# Antibody edits against the ferredoxin subunit of anthranilate 1,2-dioxygenase

The binder, an antibody Fv, covered a surface of loops and adjoining strands on the anthranilate 1,2-dioxygenase ferredoxin subunit from Planctomycetota. All structures and binding outcomes below were computed, and none was measured.

Target sequence: MAWTRVCESHMLPEGSSHEVLVGSDVLAIFRHQGVLYAIDGICMHQGGPLARGKLMDGTVTCPWHGWQYDLRTGCNAATCKPMLKTYPIQESDGIIEVDLAGAS

Starting design: VH: EVQLVQSGAEVKKPGESLRISCKGSGYTATFYIIEWVRQMPGKGLEWMGDIRPAWGGTTYSPSFQGHVTISADKSISTAYLQWSSLKASDTAMYYCARRELGGGEIRTYWGQGTLVTVSS VL: DIVMTQTPLSLPVTPGEPASISCKSSQSLFLDDDGDYGLTWYLQKPGQSPQLLIYWGSHRASGVPDRFSGSGSGTDFTLKISRVEAEDVGVYYCQNVLQFPHTFGQGTKLEIK

Structure prediction before any mutation:
Amino acid sequence: MAWTRVCESHMLPEGSSHEVLVGSDVLAIFRHQGVLYAIDGICMHQGGPLARGKLMDGTVTCPWHGWQYDLRTGCNAATCKPMLKTYPIQESDGIIEVDLAGAS
Amino acid sequence: EVQLVQSGAEVKKPGESLRISCKGSGYTATFYIIEWVRQMPGKGLEWMGDIRPAWGGTTYSPSFQGHVTISADKSISTAYLQWSSLKASDTAMYYCARRELGGGEIRTYWGQGTLVTVSS
Amino acid sequence: DIVMTQTPLSLPVTPGEPASISCKSSQSLFLDDDGDYGLTWYLQKPGQSPQLLIYWGSHRASGVPDRFSGSGSGTDFTLKISRVEAEDVGVYYCQNVLQFPHTFGQGTKLEIK
């Protein structure tokens, strides 16, 4: 597995989110309740930017039409259908990294 | 095997508080939803709200927002439905249901129901 | 809120004959290009808790006989029973699960005549 640098830790404070481009993939990364998450950044409904969505109680709500996704699993929170990939994400030495090869 | 066991029937008076429970066993899924459903005597099913116990996030039907509270205690695999002040119109059967994804399929398990009777 | 409208509300059938129940939503329940919809069907047999029949519009739940099928798209959904059996008696509900609140239809009571 190959960890790709996506941003510096200070740019992702608690409760914040960030859209990152890793190769040709658009991801959304989050710091929520002290934990880092990385998911596909584009809403499955009509392409809304999930990094601009509202974070609450382990879910992100797309700002366009309100579809909600679980940050741990990428499942649609209403239908329970898995819809978004999730990615391993880590933090060391002030750097946040994502492993695209570890997507699930 | 997943099973949901609800607390026993309740007879209450208007204005009293009540908390009923839904205890599960055999959970294996990492993402699941516990829903609460009301069925008034002789009537159909009404969705009240749900909770995602891993996070504690809740969503309520507008008809029940502010009237009931849904909560969970993961350490004992139990979800709760509670009223701070019951009304006679709360007389109904209350079901909990667990919805989860297992093996690429949706699985849903229902509790046996809790009858709540509210009368003066 | 998405309103779910079932027809008929009462459905007497002769054993061995087909049955069909309609569920119409006030808004599209389209979920994705896999052909899935945010629509669930339940059966509540007399004196029992509901049980899952169909999820995501057309997927049969584990243990549900293949005489049950769900179909439809957009706002119009149908539950079919190819040959009704005595054990199929009860009230059938459709439920929107696309968006909150997860509203139910009124129910269709299936009876053997």
């Amino acid at each position: 597995m190959a960890w790709t640098r996506v941003c510096e830790s200070h740019m992702l404070p608690e409760g914040s989110s960030h859209e990152v481009l890793v190769g040709s993939d658009v991801l959304a990364i989050f710091r929520h309740q002290g934990v880092l998450y990385a998911i596909d950044g584009i809403c499955m409904h009509q392409g809304g930017p999930l990094a601009r969505g509202k974070l609450m109680d382990g879910t992100v709500t797309c700002p366009w039409h309100g579809w909600q996704y679980d940050l741990r699993t990428g499942c649609n929170a209403a239908t329970c259908k898995p819809m978004l990939k999730t990615y391993p994400i880590q933090e060391s030495d002030g750097i946040i990294e994502v492993d695209l090869a570890g997507a699930s | 095997e997943v099973q949901l066991v609800q607390s026993g029937a309740e007879v209450k008076k208007p204005g009293e508080s009540l908390r009923i429970s839904c205890k599960g066993s055999g959970y294996t899924a990492t993402f699941y939803i516990i829903e609460w459903v009301r069925q008034m005597p002789g009537k159909g099913l009404e969705w009240m709200g749900d909770i995602r116990p891993a996070w504690g996030g809740t969503t309520y039907s507008p008809s029940f927002q502010g009237h009931v509270t849904i909560s969970a205690d993961k350490s004992i695999s139990t979800a709760y439905l509670q009223w701070s002040s019951l009304k006679a119109s709360d007389t109904a059967m209350y079901y909990c249901a667990r919805r989860e994804l297992g093996g690429g399929e949706i699985r849903t398990y229902w509790g046996q129901g809790t009858l709540v009777t509210v009368s003066s | 809120d998405i309103v779910m409208t079932q027809t008929p509300l009462s459905l007497p059938v002769t054993p061995g004959e087909p049955a069909s129940i309609s569920c119409k939503s006030s808004q599209s329940l389209f979920l994705d290009d896999d052909g899935d919809y945010g629509l669930t069907w339940y059966l509540q047999k007399p004196g029992q808790s509901p049980q899952l029949l169909i999820y995501w519009g057309s997927h049969r739940a584990s243990g549900v006989p293949d005489r049950f099928s769900g179909s439809g798209s957009g706002t119009d959904f149908t539950l079919k029973i190819s040959r009704v059996e005595a054990e199929d008696v009860g009230v059938y509900y459709c439920q929107n699960v696309l968006q909150f609140p997860h509203t139910f239809g009124q129910g269709t009571k299936l009876e053997i005549k």

HC and LC mark the binder's heavy- and light-chain residues, and unprefixed residues are the target's. Numbering is sequential along each chain.

## HC R107K

HC R107, in CDR-H3, had no stable contact with the target. Lysine was predicted to be tolerated, leaving the starting design as the running best. It made no stable contact either and preserved the charge, which probably explained the indifference.

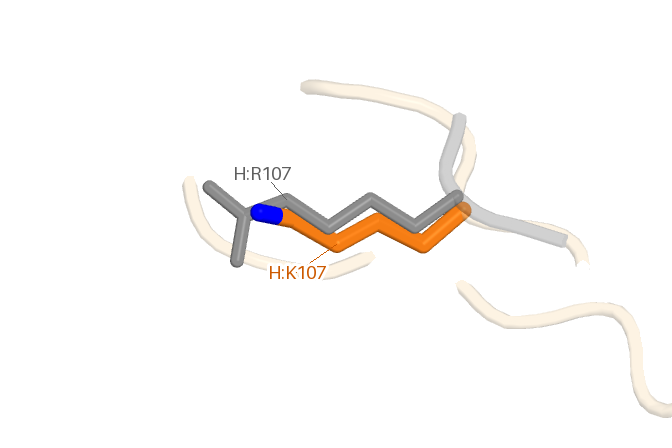
HC R107K, with the old side chain gray and the new orange; target residues, blue in close-ups, were too distant to draw. Dashes in these pictures mark polar contacts in a single prediction; the text goes by what most predictions agree on, which may be fewer bonds.

## LC D32W, D34W, V97W and H102Y

In CDR-L1, LC D32 and LC D34 formed salt bridges with K81, the former also touching M83. In CDR-L3, LC V97 grazed A78 and T79, and LC H102 lay against A78. The mutant was predicted to be severely damaging and was dropped. It could not be placed reliably. Lost charge pairing and added bulk were plausible causes, but no edit was isolated.

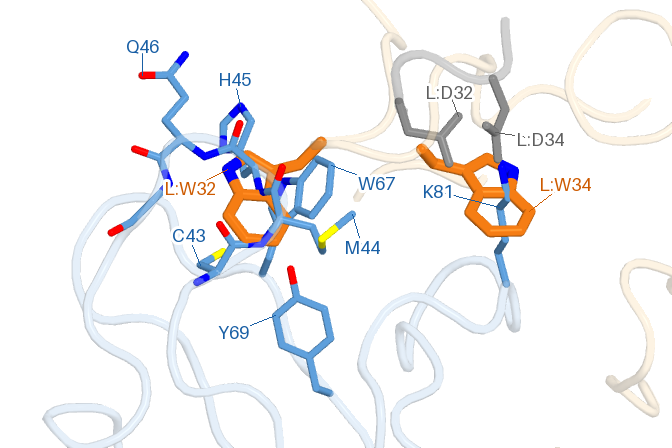
LC D32W and D34W, overlaid on the earlier design's pose, near target residues including H45, W67 and K81.

## LC F100R

LC F100, in CDR-L3, rested against A78. Arginine was predicted to boost binding and entered the running best. It hydrogen-bonded to the A77 backbone, suggesting that this loop rewarded a polar donor more than a nonpolar ring.

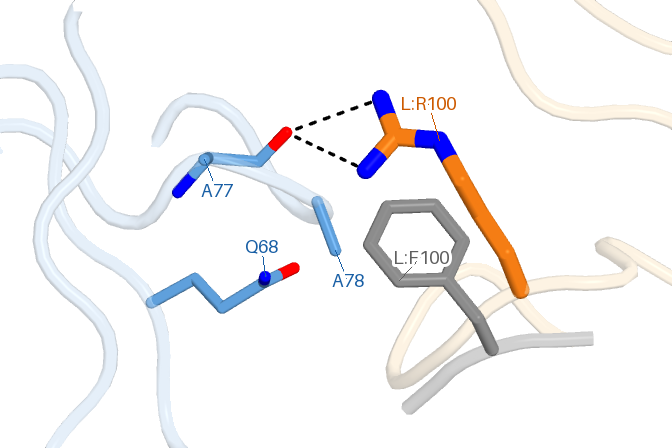
LC F100R with target Q68, A77 and A78.

## HC L101Y

HC L101, in CDR-H3, contacted P82. With tyrosine, the modelled interaction became much stronger, and the edit was kept. The new residue reached both C80 and P82, so its broad ring probably covered this nonpolar patch better.

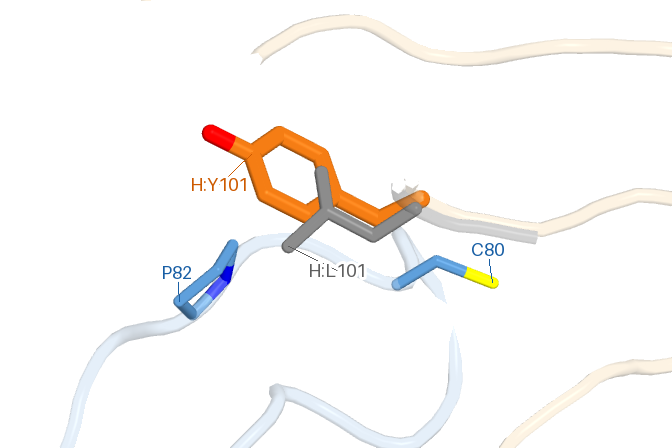
HC L101Y with target C80 and P82.

## HC F31L, R99H and Y101F with LC D34H

HC F31, in CDR-H1, touched D70, A77 and C80. HC R99, in CDR-H3, met C80 and hydrogen-bonded to the A78 backbone. HC Y101 covered C80 and P82, and LC D34 paired with K81. By the model, this mutant was far less likely to bind, and it was discarded. No dependable pose emerged, perhaps because the contacts around C80 and K81 were disturbed together.

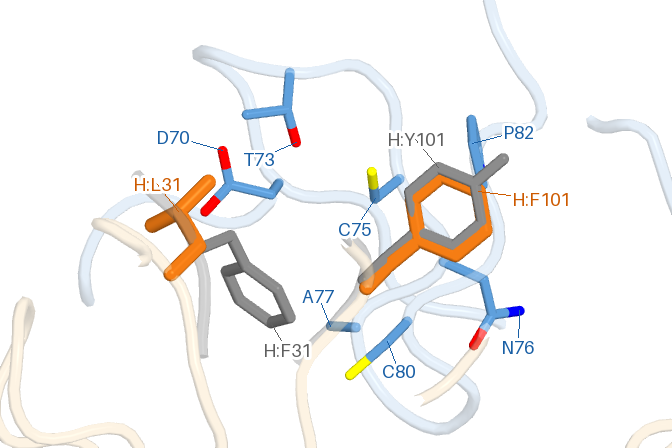
HC F31L and Y101F with target residues including D70, A77, C80 and P82.

## LC V97I

LC V97 only brushed A78 and T79. Isoleucine left predicted binding about level, so the running best stood. The longer side chain settled against T79, apparently too small a gain to matter alone.

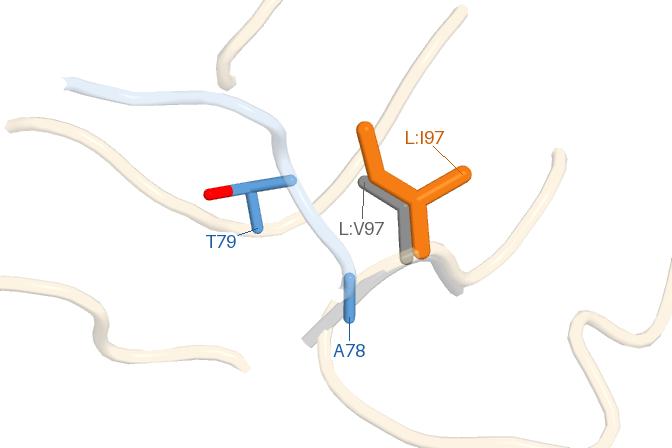
LC V97I with target A78 and T79.

## HC W55D

HC W55, in CDR-H2, nestled among H32, Q33, Y37, D57, G58 and R72 and hydrogen-bonded to D70. Aspartate was predicted to diminish binding sharply and was rejected. It retained packing only with D57 and put a negative charge near D70, so lost burial and repulsion were likely causes. HC Y101 also lost C80. New contacts from HC R52 to the D57 backbone and from HC I106 to C80 did not compensate.

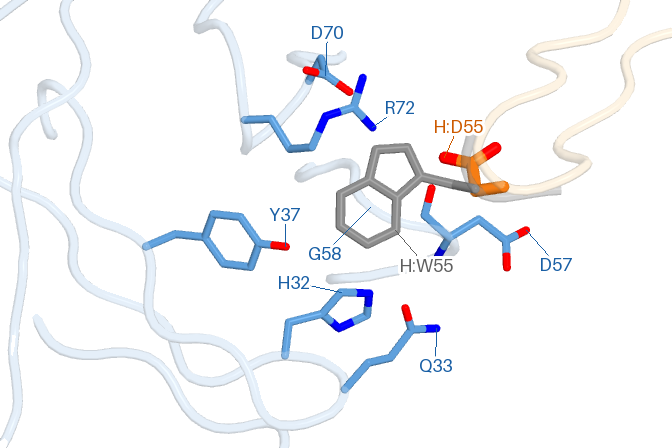
HC W55D with target H32, Q33, Y37, D57, G58, D70 and R72.

## HC T30P with LC L31R, W56V and L98G

HC T30 (CDR-H1) touched T73, while LC L31 (CDR-L1) lay against W67, T79, K81 and M83. LC W56 (CDR-L2) met K81, and LC L98 (CDR-L3) met W67. The modelled interaction became much weaker, and the running best stayed. HC P30 and LC V56 made no stable contact, LC R31 skimmed H45 and W67, and LC G98 skimmed A78. The combined packing loss probably outweighed new contacts from HC R99 to T79 and LC D32 to W67.

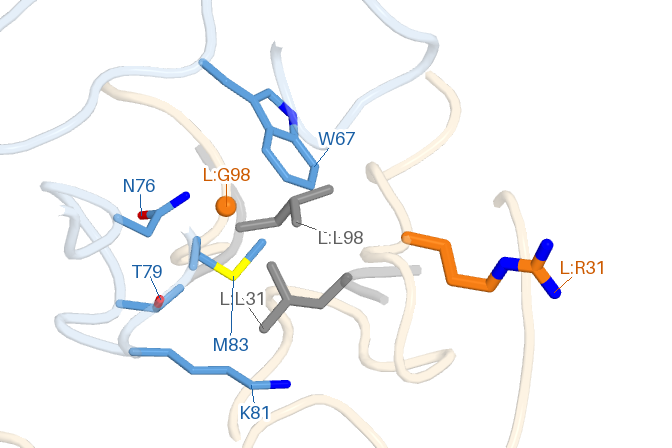
LC L31R and L98G with target W67, N76, T79, K81 and M83.

## HC T30P and R99M with LC H59N and V97I

HC T30 contacted T73, and HC R99 engaged C80 and the A78 backbone. LC H59, in CDR-L2, had no stable contact, and LC V97 grazed A78 and T79. The combination was predicted to be advantageous and became the running best. HC P30 kept T73, HC M99 kept C80 without the A78 hydrogen bond, and LC I97 pressed against T79, while LC L98 lost W67. Nonpolar packing around T79 and C80 may have helped, but no single edit could be credited.

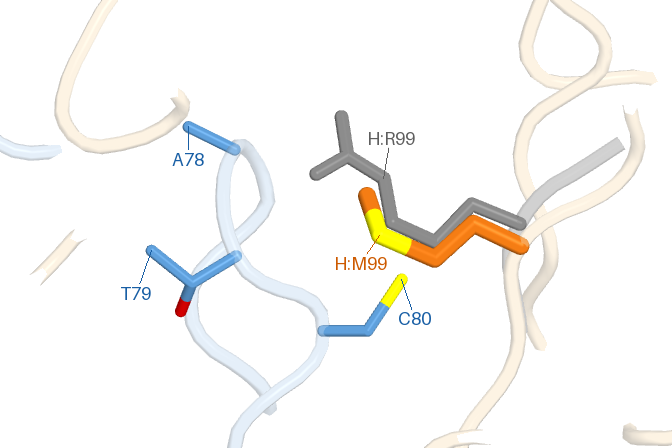
HC R99M with target A78, T79 and C80.

## LC R100F

LC R100 donated a hydrogen bond to the A77 backbone. Restoring phenylalanine was predicted to diminish binding, so arginine stayed. The ring touched A77 and A78 but could not supply that bond, again suggesting that the polar contact was worth more.

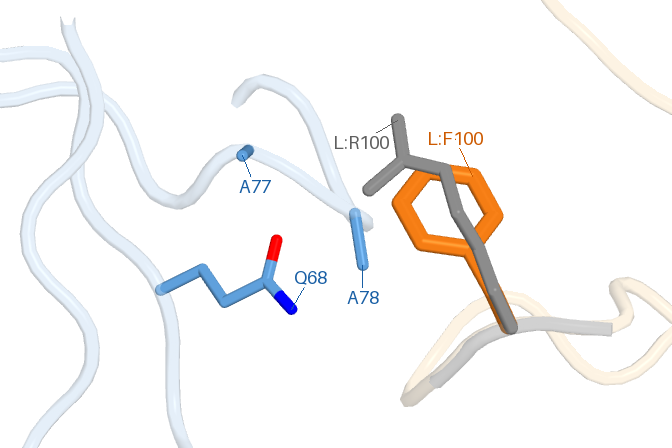
LC R100F with target Q68, A77 and A78.

## LC D32N

LC D32 lay against K81 and M83 and formed a salt bridge with the lysine. The asparagine mutant was less likely to bind, by the model, and was set aside. The amide scarcely reached K81, and LC D34 lost its salt bridge too. Because the two side chains are similar in size, charge was probably what mattered.

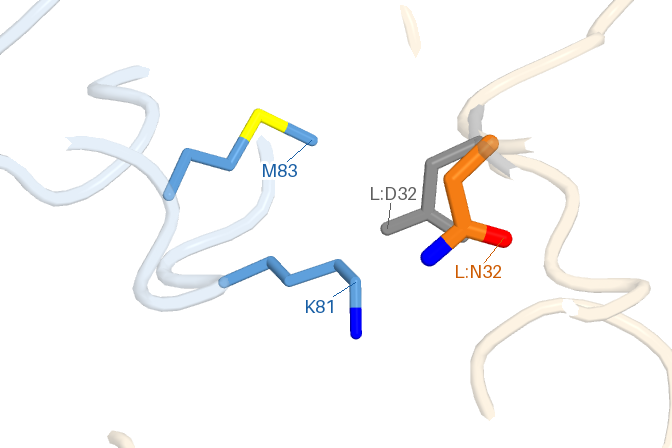
LC D32N with target K81 and M83.

## LC Q99Y

LC Q99, in CDR-L3, made marginal contact with A78. Tyrosine was predicted to be tolerated but was not carried forward. It packed against and hydrogen-bonded to W67, while LC L98 regained W67 and HC I33 reached A78. These added contacts did not explain the unchanged outcome.

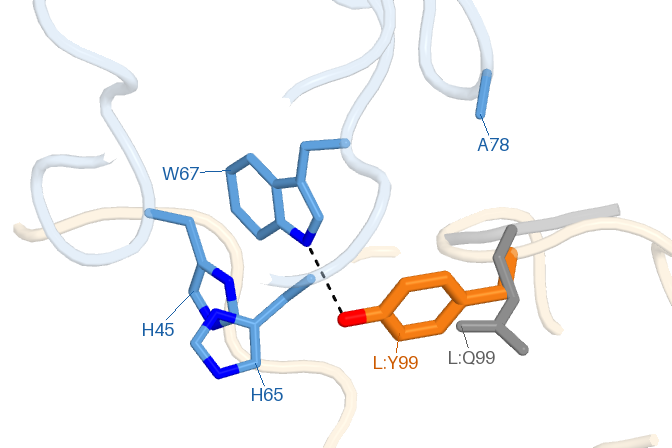
LC Q99Y with target H45, H65, W67 and A78.

## LC F30G

LC F30, in CDR-L1, only brushed W67. The modelled interaction weakened with glycine, which was not adopted. The faint W67 contact persisted, so the contacts offered no explanation.

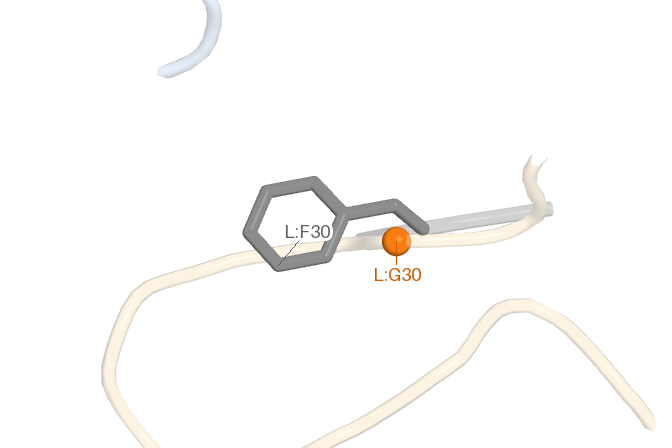
LC F30G, with no target residue near enough to draw.

## LC F30A

The same LC F30, at the fringe of W67, was changed to alanine. This was predicted to be severely damaging, and phenylalanine remained. Alanine also brushed W67. The ring may have supported the loop that engaged K81, although why alanine fared worse than glycine was unclear.

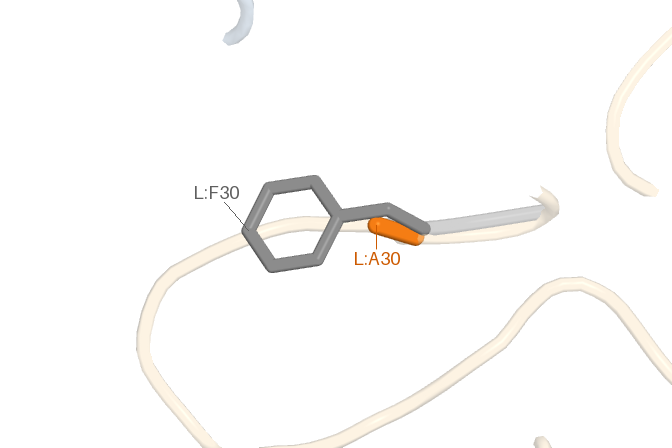
LC F30A, with no target residue within drawing range.

## HC I106V

HC I106, in CDR-H3, lightly touched T79 and C80. Valine was predicted to diminish binding greatly and was rejected. Shorter by one carbon, it had no stable target contact. So small a loss hardly explained the effect, and a role in shaping the loop was possible.

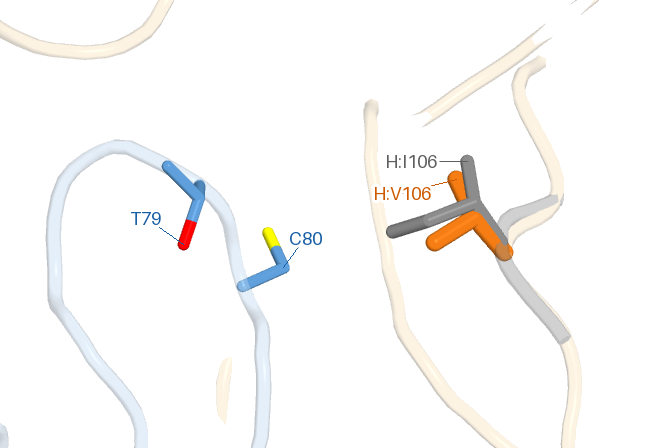
HC I106V with target T79 and C80.

## HC P30D, P53S and M99R with LC I97V

HC P30 rested on T73, HC M99 on C80 and LC I97 on T79, while HC P53, in CDR-H2, had no stable contact. The modelled interaction became weaker, leaving the running best unchanged. HC R99 regained the A78 backbone hydrogen bond but did not pack against C80. HC D30 and LC V97 made only glancing contacts, HC S53 made no stable one, and HC W55 lost its bond to D70. Looser packing may have contributed, but the edits could not be separated.

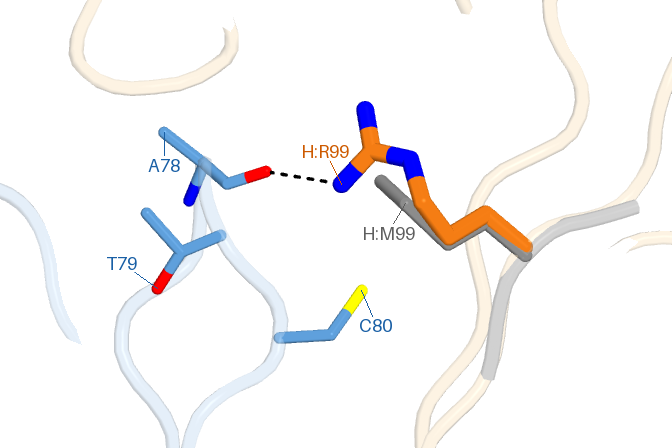
HC M99R with target A78, T79 and C80.

## The final design and what the target favored

The best design carried HC T30P, R99M and L101Y with LC H59N, V97I and F100R. It was predicted to bind far better than the start, with a confidently modelled interface.

Final design: VH: EVQLVQSGAEVKKPGESLRISCKGSGYTAPFYIIEWVRQMPGKGLEWMGDIRPAWGGTTYSPSFQGHVTISADKSISTAYLQWSSLKASDTAMYYCARMEYGGGEIRTYWGQGTLVTVSS VL: DIVMTQTPLSLPVTPGEPASISCKSSQSLFLDDDGDYGLTWYLQKPGQSPQLLIYWGSNRASGVPDRFSGSGSGTDFTLKISRVEAEDVGVYYCQNILQRPHTFGQGTKLEIK

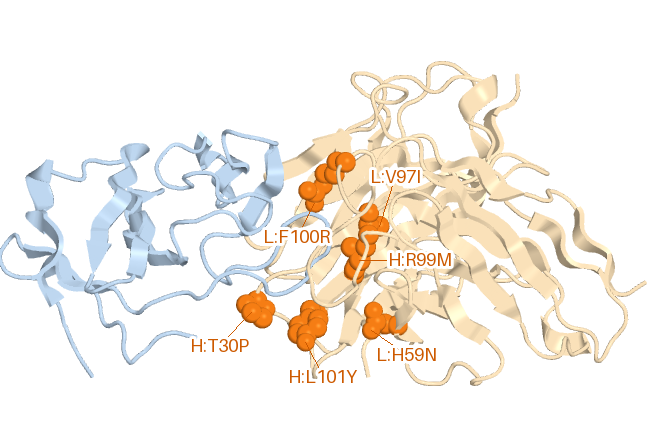
The final complex, with the target pale blue, the binder pale orange and side chains differing from the start as orange spheres.

The predictions favored a binder that enclosed the target loop from A77 to M83. This meant a hydrogen-bond donor at LC 100 for the A77 backbone, tyrosine at HC 101 over C80 and P82, and acidic residues facing K81 at LC 32, 34 and 36, of which only LC 32 was tested alone. Beside that loop, HC W55 supplied a large aromatic group and a hydrogen bond to D70. Nonpolar side chains at HC 31, HC 99, LC 31 and LC 97 added packing, though their value was suggested only by combined edits.

The predictions disfavored aspartate at HC 55, loss of charge at LC 32, and smaller side chains in place of LC F30 or HC I106, however slight those two residues' target contacts appeared.